Scientist: The target is a CUB domain of the Drosophila melanogaster cubilin homolog: CGGRLNFETHGTLASPGSPGNYPKNRDCRWQLVAPTTKRIKLTFFSLQLEQHANCNFDYVLIKDSISGRELAKYCTTGAPAPLLLPTHLAEIHFHSDAEGSDTGFQLHYSVE

The starting binder is a nanobody: QVQLQESGGGLVQPGSSLRLSCAASGFNINNYLLAWVRQAPGKGPEWVSSIFPYIDRTWYATSVKGRFSISRDNPSKTLYLQMNSLRPEDSAVYYCAREKMNSSGDKYDYRGQGTQVTVSS

The predicted pose of the binder on its target:
């Protein structure tokens, strides 16, 4: 899982095993690469992670690949509001630990 | 077995409306990103509209925004495209399609045989 995702307009991304449960002990990192004049928009249409305090177990982490800054970290259940990133180059990091599983995430990425 | 079958096309005058239907079987349509794609003679496929799984979010190509409306009925396993204010440039074969997850652009793992829409003055 993971890799570099070059896109012009849009695409979709899901946790491994989607629409079924994600495997344990995974670190999947995707680099989203939009045209340099655009900003990436993320729209989750599902998010179901095994919930734990402090987001230390299972999570989806969004980072600005240019600055290295953490933009969002999701570790709860329910699709969040759409997120417009300040950048055209971002990393999505899905992490699962050894305990628990759920159906993971599904999101749409697009440009603005 | 995944199957998609379009219907509702026809020959209409400019300014008319049509509603296309897509009967789906072999999968739970609520779990997939679904799209309408059209192809005019001598052109490549053109994405028209998509509807998200689980939530009622839709999005449209700029050429059809405000005129077309995508919807689905999960109990009947049917995807719809309401096309209003039809123009001659909307003439094409219209396909319903299931978008391929973990991919970029207009990539589909299944589509139907298509239904012809012809808008002619």
């Amino acid at each position: 899982c993971g890799g570099r995702l070059n896109f012009e307009t849009h695409g979709t991304l899901a946790s491994p095993g989607s629409p079924g449960n994600y495997p344990k002990n995974r670190d999947c990192r995707w680099q989203l690469v939009a045209p340099t004049t655009k900003r990436i928009k993320l729209t989750f249409f599902s998010l179901q992670l095994e919930q734990h305090a402090n987001c230390n177990f299972d999570y989806v982490l969004i980072k600005d690949s240019i600055s290295g800054r953490e933009l969002a970290k999701y570790c709860t259940t329910g699709a969040p509001a759409p997120l417009l990133l300040p950048t055209h180059l971002a990393e999505i990091h899905f992490h699962s630990d050894a305990e628990g599983s759920d159906t993971g995430f599904q999101l749409h990425y697009s440009v603005e | 077995q995944v199957q998609l079958q379009e219907s509702g096309g026809g020959l209409v005058q400019p300014g008319s409306s049509l509603r296309l239907s897509c009967a789906a079987s072999g999968f739970n349509i609520n779990n997939y990103l679904l799209a309408w794609v059209r192809q005019a003679p001598g052109k490549g496929p053109e994405w028209v509209s998509s509807i998200f799984p689980y939530i009622d979010r839709t999005w449209y190509a700029t050429s059809v925004k405000g005129r077309f409306s995508i919807s689905r009925d999960n109990p009947s396993k049917t995807l719809y495209l309401q096309m209003n204010s039809l123009r001659p440039e909307d003439s094409a074969v219209y396909y319903c399609a299931r978008e391929k997850m973990n991919s970029s652009g207009d990539k589909y793992d299944y589509r139907g045989q298509g239904t012809q829409v012809t808008v002619s003055s």

Colleague: None of these binders has been made or tested; all structures and binding effects are predictions.

Scientist: Numbering each chain sequentially, could Phe52→Asn in the binder's CDR2 weaken the interaction?

Colleague: Yes, it is predicted to weaken it. Phe52 rests against the target's Thr43, Phe45 and His108, and the mutant has no reliable bound arrangement. A small polar amide probably cannot replace that broad ring.

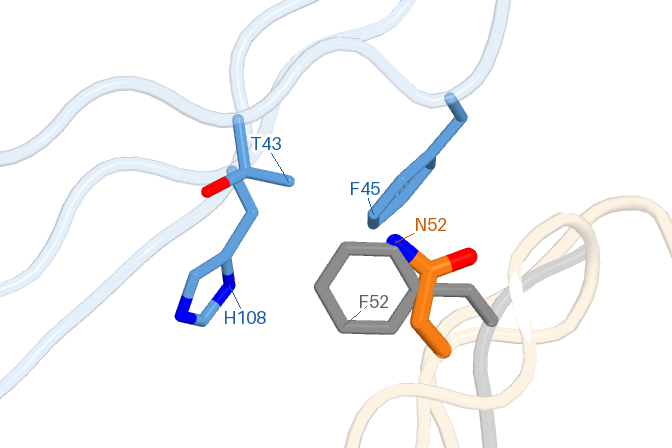
Phe52→Asn, with the old side chain gray, the new one orange, and target residues Thr43, Phe45 and His108 blue. These views use one predicted model apiece and draw its polar contacts as dashes; the text counts only contacts that most of the models share.

Scientist: Is Pro53→Leu + Trp59→Lys favourable for binding?

Colleague: No, it is predicted to be unfavourable. In CDR2, Pro53 touches the target's Phe45, while Trp59 lies against its His10 and His108. The mutant's placement is uncertain. Losing either proline's rigidity or tryptophan's flat surface could be responsible.

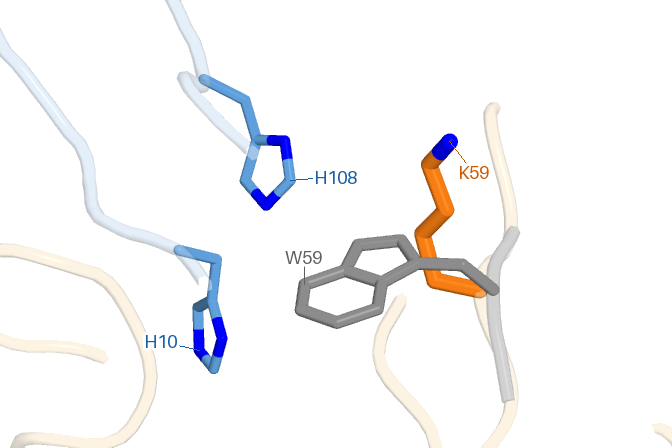
Trp59→Lys, overlaid on the earlier pose, with target His10 and His108.

Scientist: Will Asn102→Val + Ser103→Met let the binder engage more strongly?

Colleague: No, far less strongly in the prediction. Both original CDR3 residues hydrogen-bond backbone to backbone with the target's Thr12. Asn102 also contacts its Leu13 and Ala14, bonding to the Ala14 backbone. No convincing complex emerges, perhaps because the hydrophobic replacements upset this pairing along a target strand.

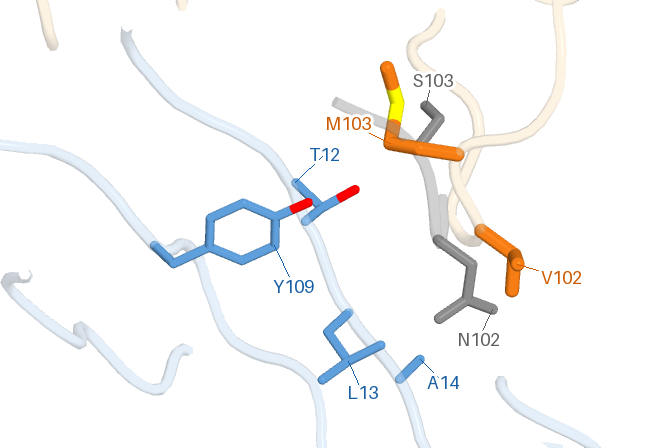
Asn102→Val + Ser103→Met, overlaid on the earlier pose, with target Thr12, Leu13, Ala14 and Tyr109.

Scientist: Is Asn31→Met, in CDR1, deleterious to binding?

Colleague: No, it is predicted to be about neutral. Asn31 only grazes the target's Gln106. Methionine reaches target Pro19, but the binder's Gly105 and Asp106 lose hydrogen bonds to target His10, possibly cancelling the gain. The starting sequence remains the working design.

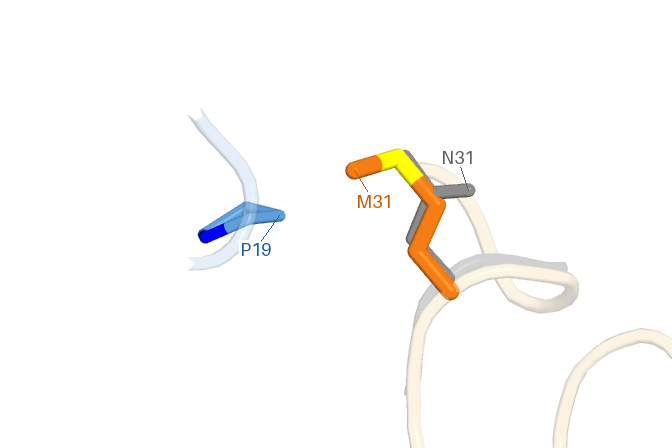
Asn31→Met with target Pro19.

Scientist: Would Pro53→Ile + Asn102→Met bind any differently from the working design?

Colleague: Yes, much more weakly, by prediction. The changes remove the proline touching target Phe45 and the amide bonding to the target's Ala14 backbone. Either loss could matter, and the new contacts cannot be assigned reliably.

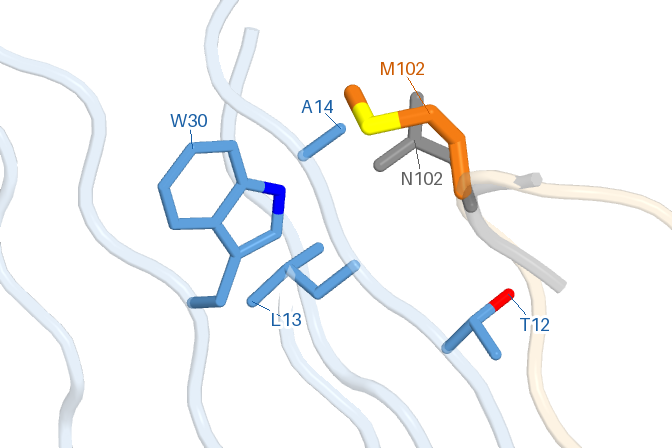
Asn102→Met with target Thr12, Leu13, Ala14 and Trp30.

Scientist: Does Leu33→Asn make this a weaker binder?

Colleague: No, a stronger one is predicted, and it becomes the working design. In CDR1, Leu33 merely brushes target Thr12, whereas Asn33 sits against target His10 and hydrogen-bonds to His108. A polar group seems to suit these histidines. The binder's Glu99 also gains a hydrogen bond to His10, and its Asn31 meets target Phe45, although its Phe52, Pro53 and Tyr54 give up some packing.

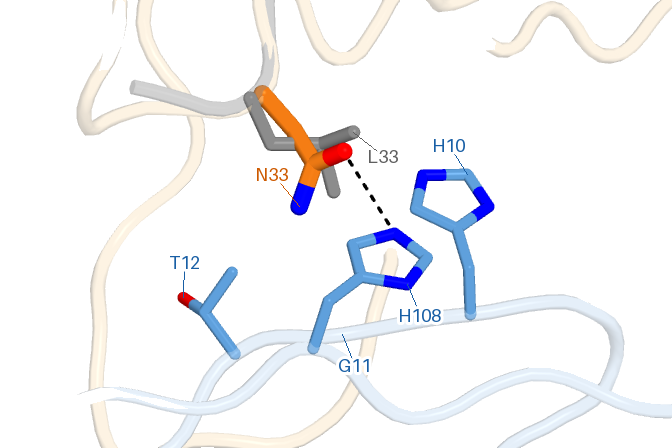
Leu33→Asn, with the old binder overlaid on the new pose, beside target His10, Gly11, Thr12 and His108.

Scientist: Could Asn33→Leu + Met101→Gly weaken the interaction?

Colleague: Yes, it is expected to weaken it greatly. The reversal removes the amide bonding to target His108. Met101 only skims the target's Thr12, Ala14, Phe45 and Gln106 here, but glycine may loosen CDR3. The mutant finds no dependable placement.

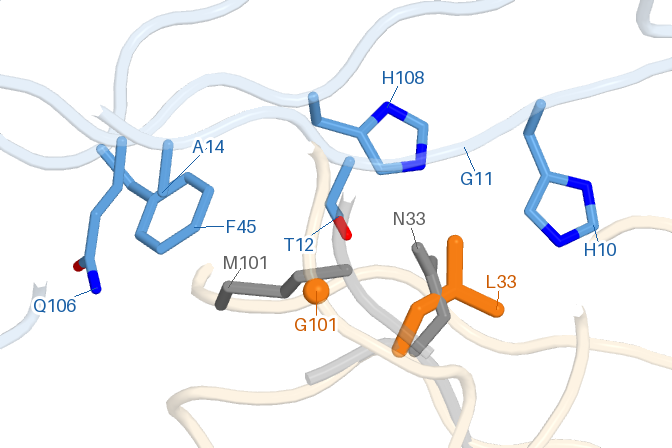
Asn33→Leu + Met101→Gly, overlaid on the earlier pose, with target His10, Thr12, Phe45 and His108.

Scientist: Could you say whether Ser50→His + Ser104→Glu is favourable?

Colleague: It is computed to be very unfavourable. The binder's Ser50 lightly touches target His10, and its Ser104 hydrogen-bonds to the backbone of target Asn6. Larger side chains may fit poorly, but the mutant's structure is too uncertain to show why.

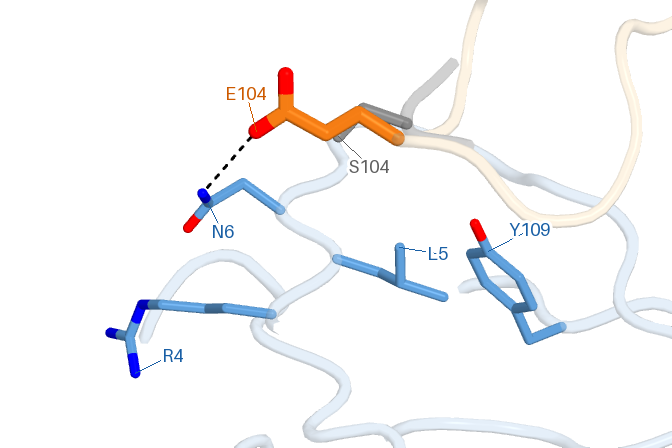
Ser104→Glu with target Arg4, Leu5, Asn6 and Tyr109.

Scientist: Will Phe52→Ser let the binder engage more strongly?

Colleague: No, less strongly, as modelled. Serine still touches target Phe45 but no longer reaches His108. The binder's Asn33 and Trp59 stop packing against target His10, and its Asn31 leaves Phe45. A new bond from Asn33 to target Thr12 and renewed contact between binder Pro53 and Phe45 apparently cannot compensate.

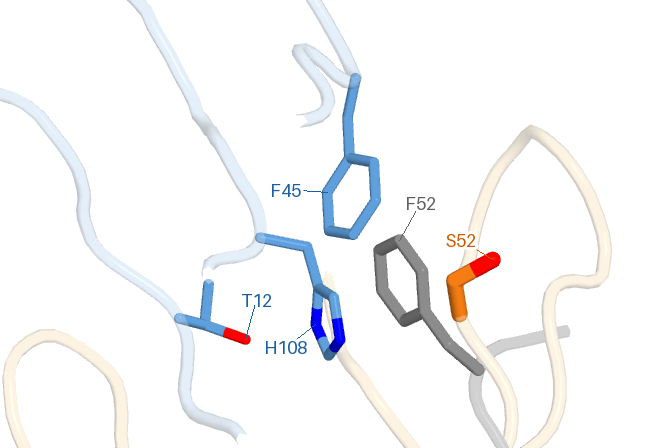
Phe52→Ser with target Thr12, Phe45 and His108.

Scientist: Is Phe52→Val + Trp59→Thr deleterious?

Colleague: Yes, severely so in the prediction. Phe52 covers the target's Phe45 and His108, and Trp59 its Thr9, His10 and His108. No clear binding mode remains. Short, branched side chains probably cannot span the surface those rings cover.

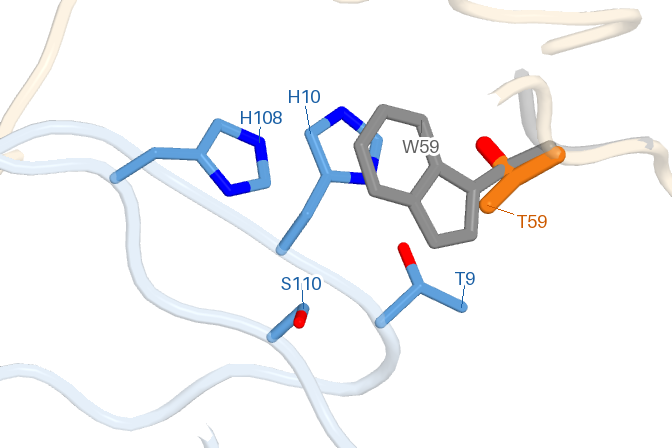
Trp59→Thr, overlaid on the earlier pose, with target Thr9, His10, His108 and Ser110.

Scientist: Would Phe52→Met bind any differently from the working design?

Colleague: Yes, it is predicted to bind more weakly. Methionine does reach the target's Thr43, Phe45 and His108, but nearby contacts rearrange, and the binder's Asn33 loses its hold on target His10 and His108. Hydrophobicity alone seems insufficient; the ring's shape may help position its neighbours.

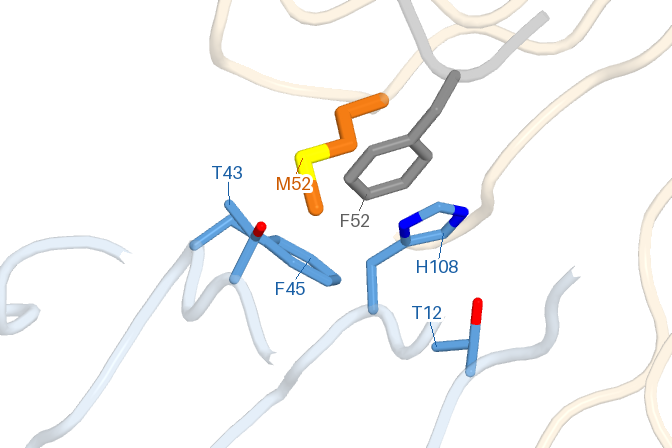
Phe52→Met with target Thr12, Thr43, Phe45 and His108.

Scientist: Does Asn31→Gln make this a weaker binder?

Colleague: Yes, far weaker by prediction. Asn31 lies against target Phe45, and the mutant cannot be placed with confidence. Glutamine keeps the amide but adds a methylene, so length may be the problem, though the contacts do not explain so large an effect.

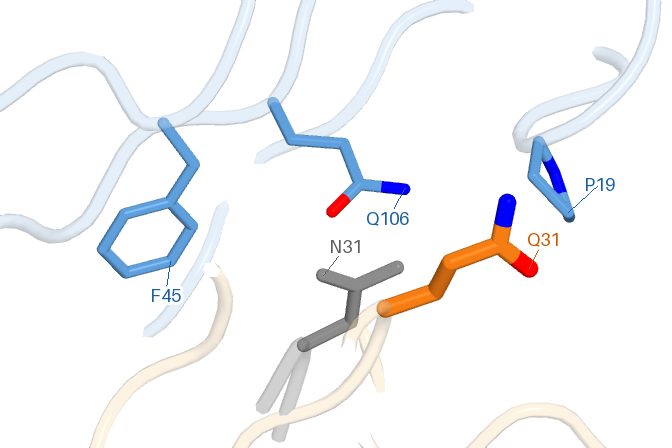
Asn31→Gln with target Pro19, Phe45 and Gln106.

Scientist: Is Arg57→Glu + Ser103→Asn favourable for binding?

Colleague: Yes, it is predicted to be highly favourable, and both changes enter the working design. In CDR2, Arg57 hydrogen-bonds to target Ser110 but puts a positive charge near target Lys41. Glu57 instead forms a salt bridge with that lysine, despite approaching the target's negative Glu112.

In CDR3, Ser103's backbone bond to target Tyr109 gives way to backbone pairing between Asn103 and target Thr12. The binder's Asn102 gains a bond to Thr12, its Ser104 bonds to Tyr109, and its Tyr54 meets target Thr43. Charge matching is a plausible cause, but neither change is isolated.

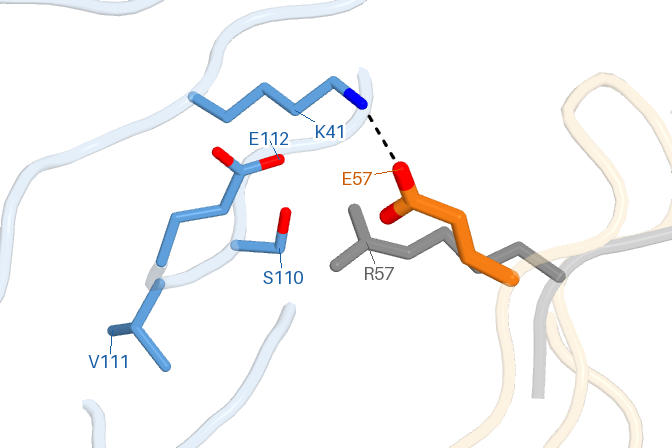
Arg57→Glu with target Lys41, Ser110, Val111 and Glu112.

Scientist: Could Asn31→Met weaken the interaction in this working design?

Colleague: Yes, a large loss is predicted, with no trustworthy bound structure. This change is neutral in the starting design, where Asn31 hardly touches the target. Now Asn31 rests on target Phe45, which may explain why it tolerates neither methionine nor glutamine once that contact forms.

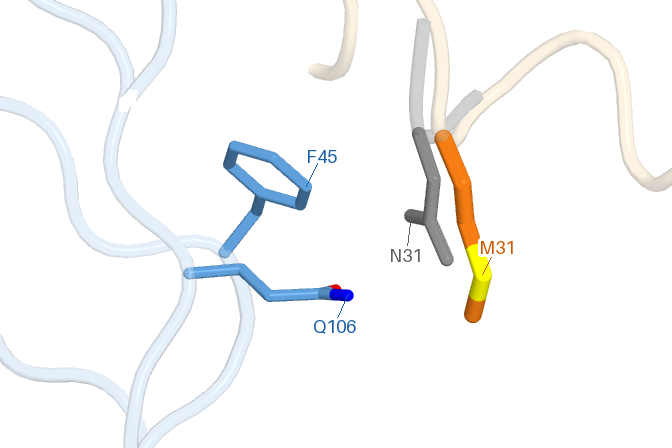
Asn31→Met, overlaid on the earlier pose, with target Phe45 and Gln106.

Scientist: Will Ser50→Gly + Ser104→Asp let the binder engage more strongly?

Colleague: No, much less strongly, as computed. Gly50 loses serine's faint contact with target His10. Ser104 nestles against target Phe7 and hydrogen-bonds to Tyr109, whereas Asp104 only grazes these and nearby residues. The binder's Trp59 also leaves target Thr9. A carboxylate may suit this spot poorly, consistent with the Glu104 mutant, but both mutants also alter position 50.

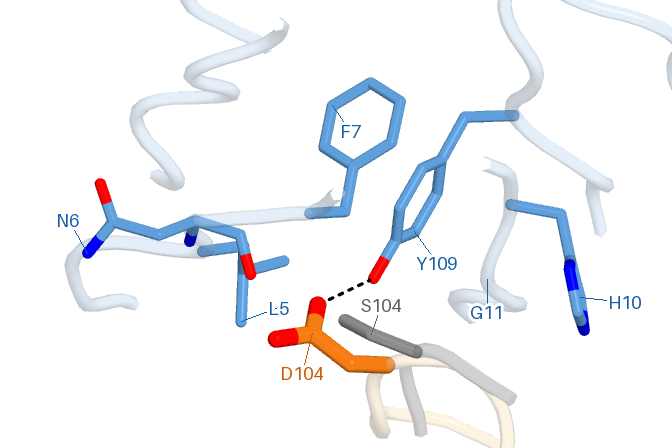
Ser104→Asp with target Asn6, Phe7, His10, Gly11 and Tyr109.

Scientist: Is Asn33→Val + Asn103→Ser deleterious?

Colleague: Yes, it is predicted to be highly deleterious. The binder shifts, and Val33 meets the target's Thr12 and Phe45 instead of His10 and His108. Despite some new contacts elsewhere, the binder's Asn31 leaves Phe45, and its Tyr54 and Ile55 leave target Thr43. Ser103 keeps the backbone pairing with Thr12 and adds a bond to target Tyr109. That makes valine, whose side chain cannot hydrogen-bond, the likelier cause, though this is an inference.

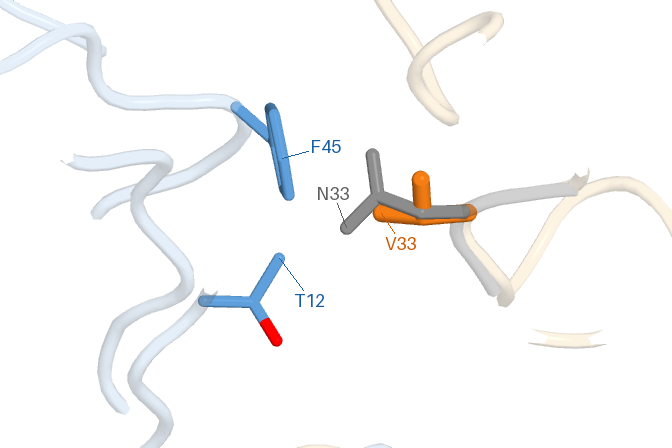
Asn33→Val, with the old binder overlaid on the new pose, beside target Thr12 and Phe45.

Scientist: Would Tyr54→Lys + Met101→Asp bind any differently?

Colleague: Yes, far more weakly in the prediction. Tyr54 lies against the target's Thr43 and Phe45, and Met101 against its Thr12 and Phe45. The mutant's position is unresolved, but burying charges beside that hydrophobic ring would probably be costly.

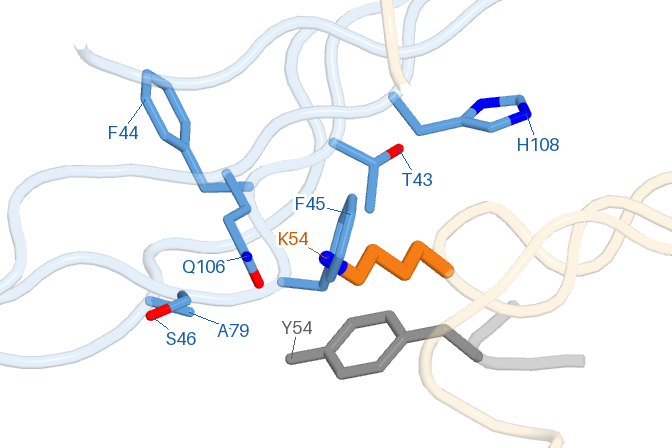
Tyr54→Lys, overlaid on the earlier pose, with target residues including Thr43, Phe44, Phe45 and Ser46.

Scientist: Which design comes out best overall?

Colleague: The one carrying Leu33→Asn + Arg57→Glu + Ser103→Asn. It is predicted to bind far better than the start, with moderate confidence in its interface. Its sequence is: QVQLQESGGGLVQPGSSLRLSCAASGFNINNYNLAWVRQAPGKGPEWVSSIFPYIDETWYATSVKGRFSISRDNPSKTLYLQMNSLRPEDSAVYYCAREKMNNSGDKYDYRGQGTQVTVSS

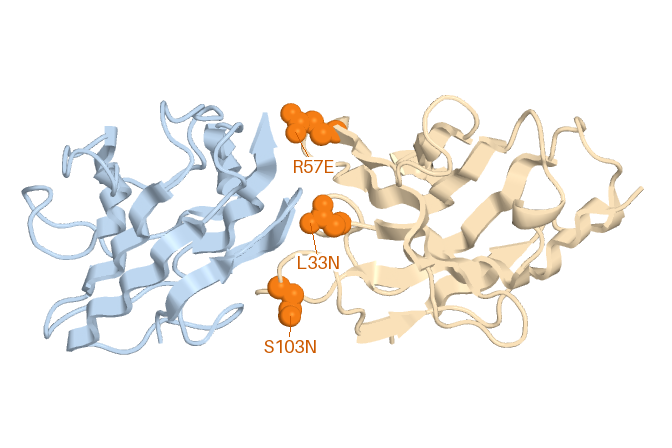
The final complex, with the target pale blue, the binder pale orange, and the side chains that differ from the start as orange spheres.

Scientist: What does this target want from a binder?

Colleague: The predictions favour aromatic and hydrophobic cover over the target's Thr43, Phe45, His10 and His108, supplied by the binder's Phe52, Tyr54, Ile55, Trp59 and Met101. They also favour polar partners for those histidines, from binder Asn33 and Glu99, and a compact Asn31 beside target Phe45. The binder's acidic Glu57, facing target Lys41, is favoured together with Asn103. In CDR3, Asn102 and Asn103 pair with the target's backbone at Thr12, while a small, neutral Ser104 bonds to target Tyr109.

The predictions argue against replacing the ring at binder position 52, or lengthening residue 31 once it meets Phe45. Less certainly, because those changes come in pairs, they discourage positive charge at 57, charge at 54, 101 or 104, loss of Trp59, and hydrophobic side chains at 102 or 103. At 33, they favour a small hydrogen-bonding amide over a hydrophobic group.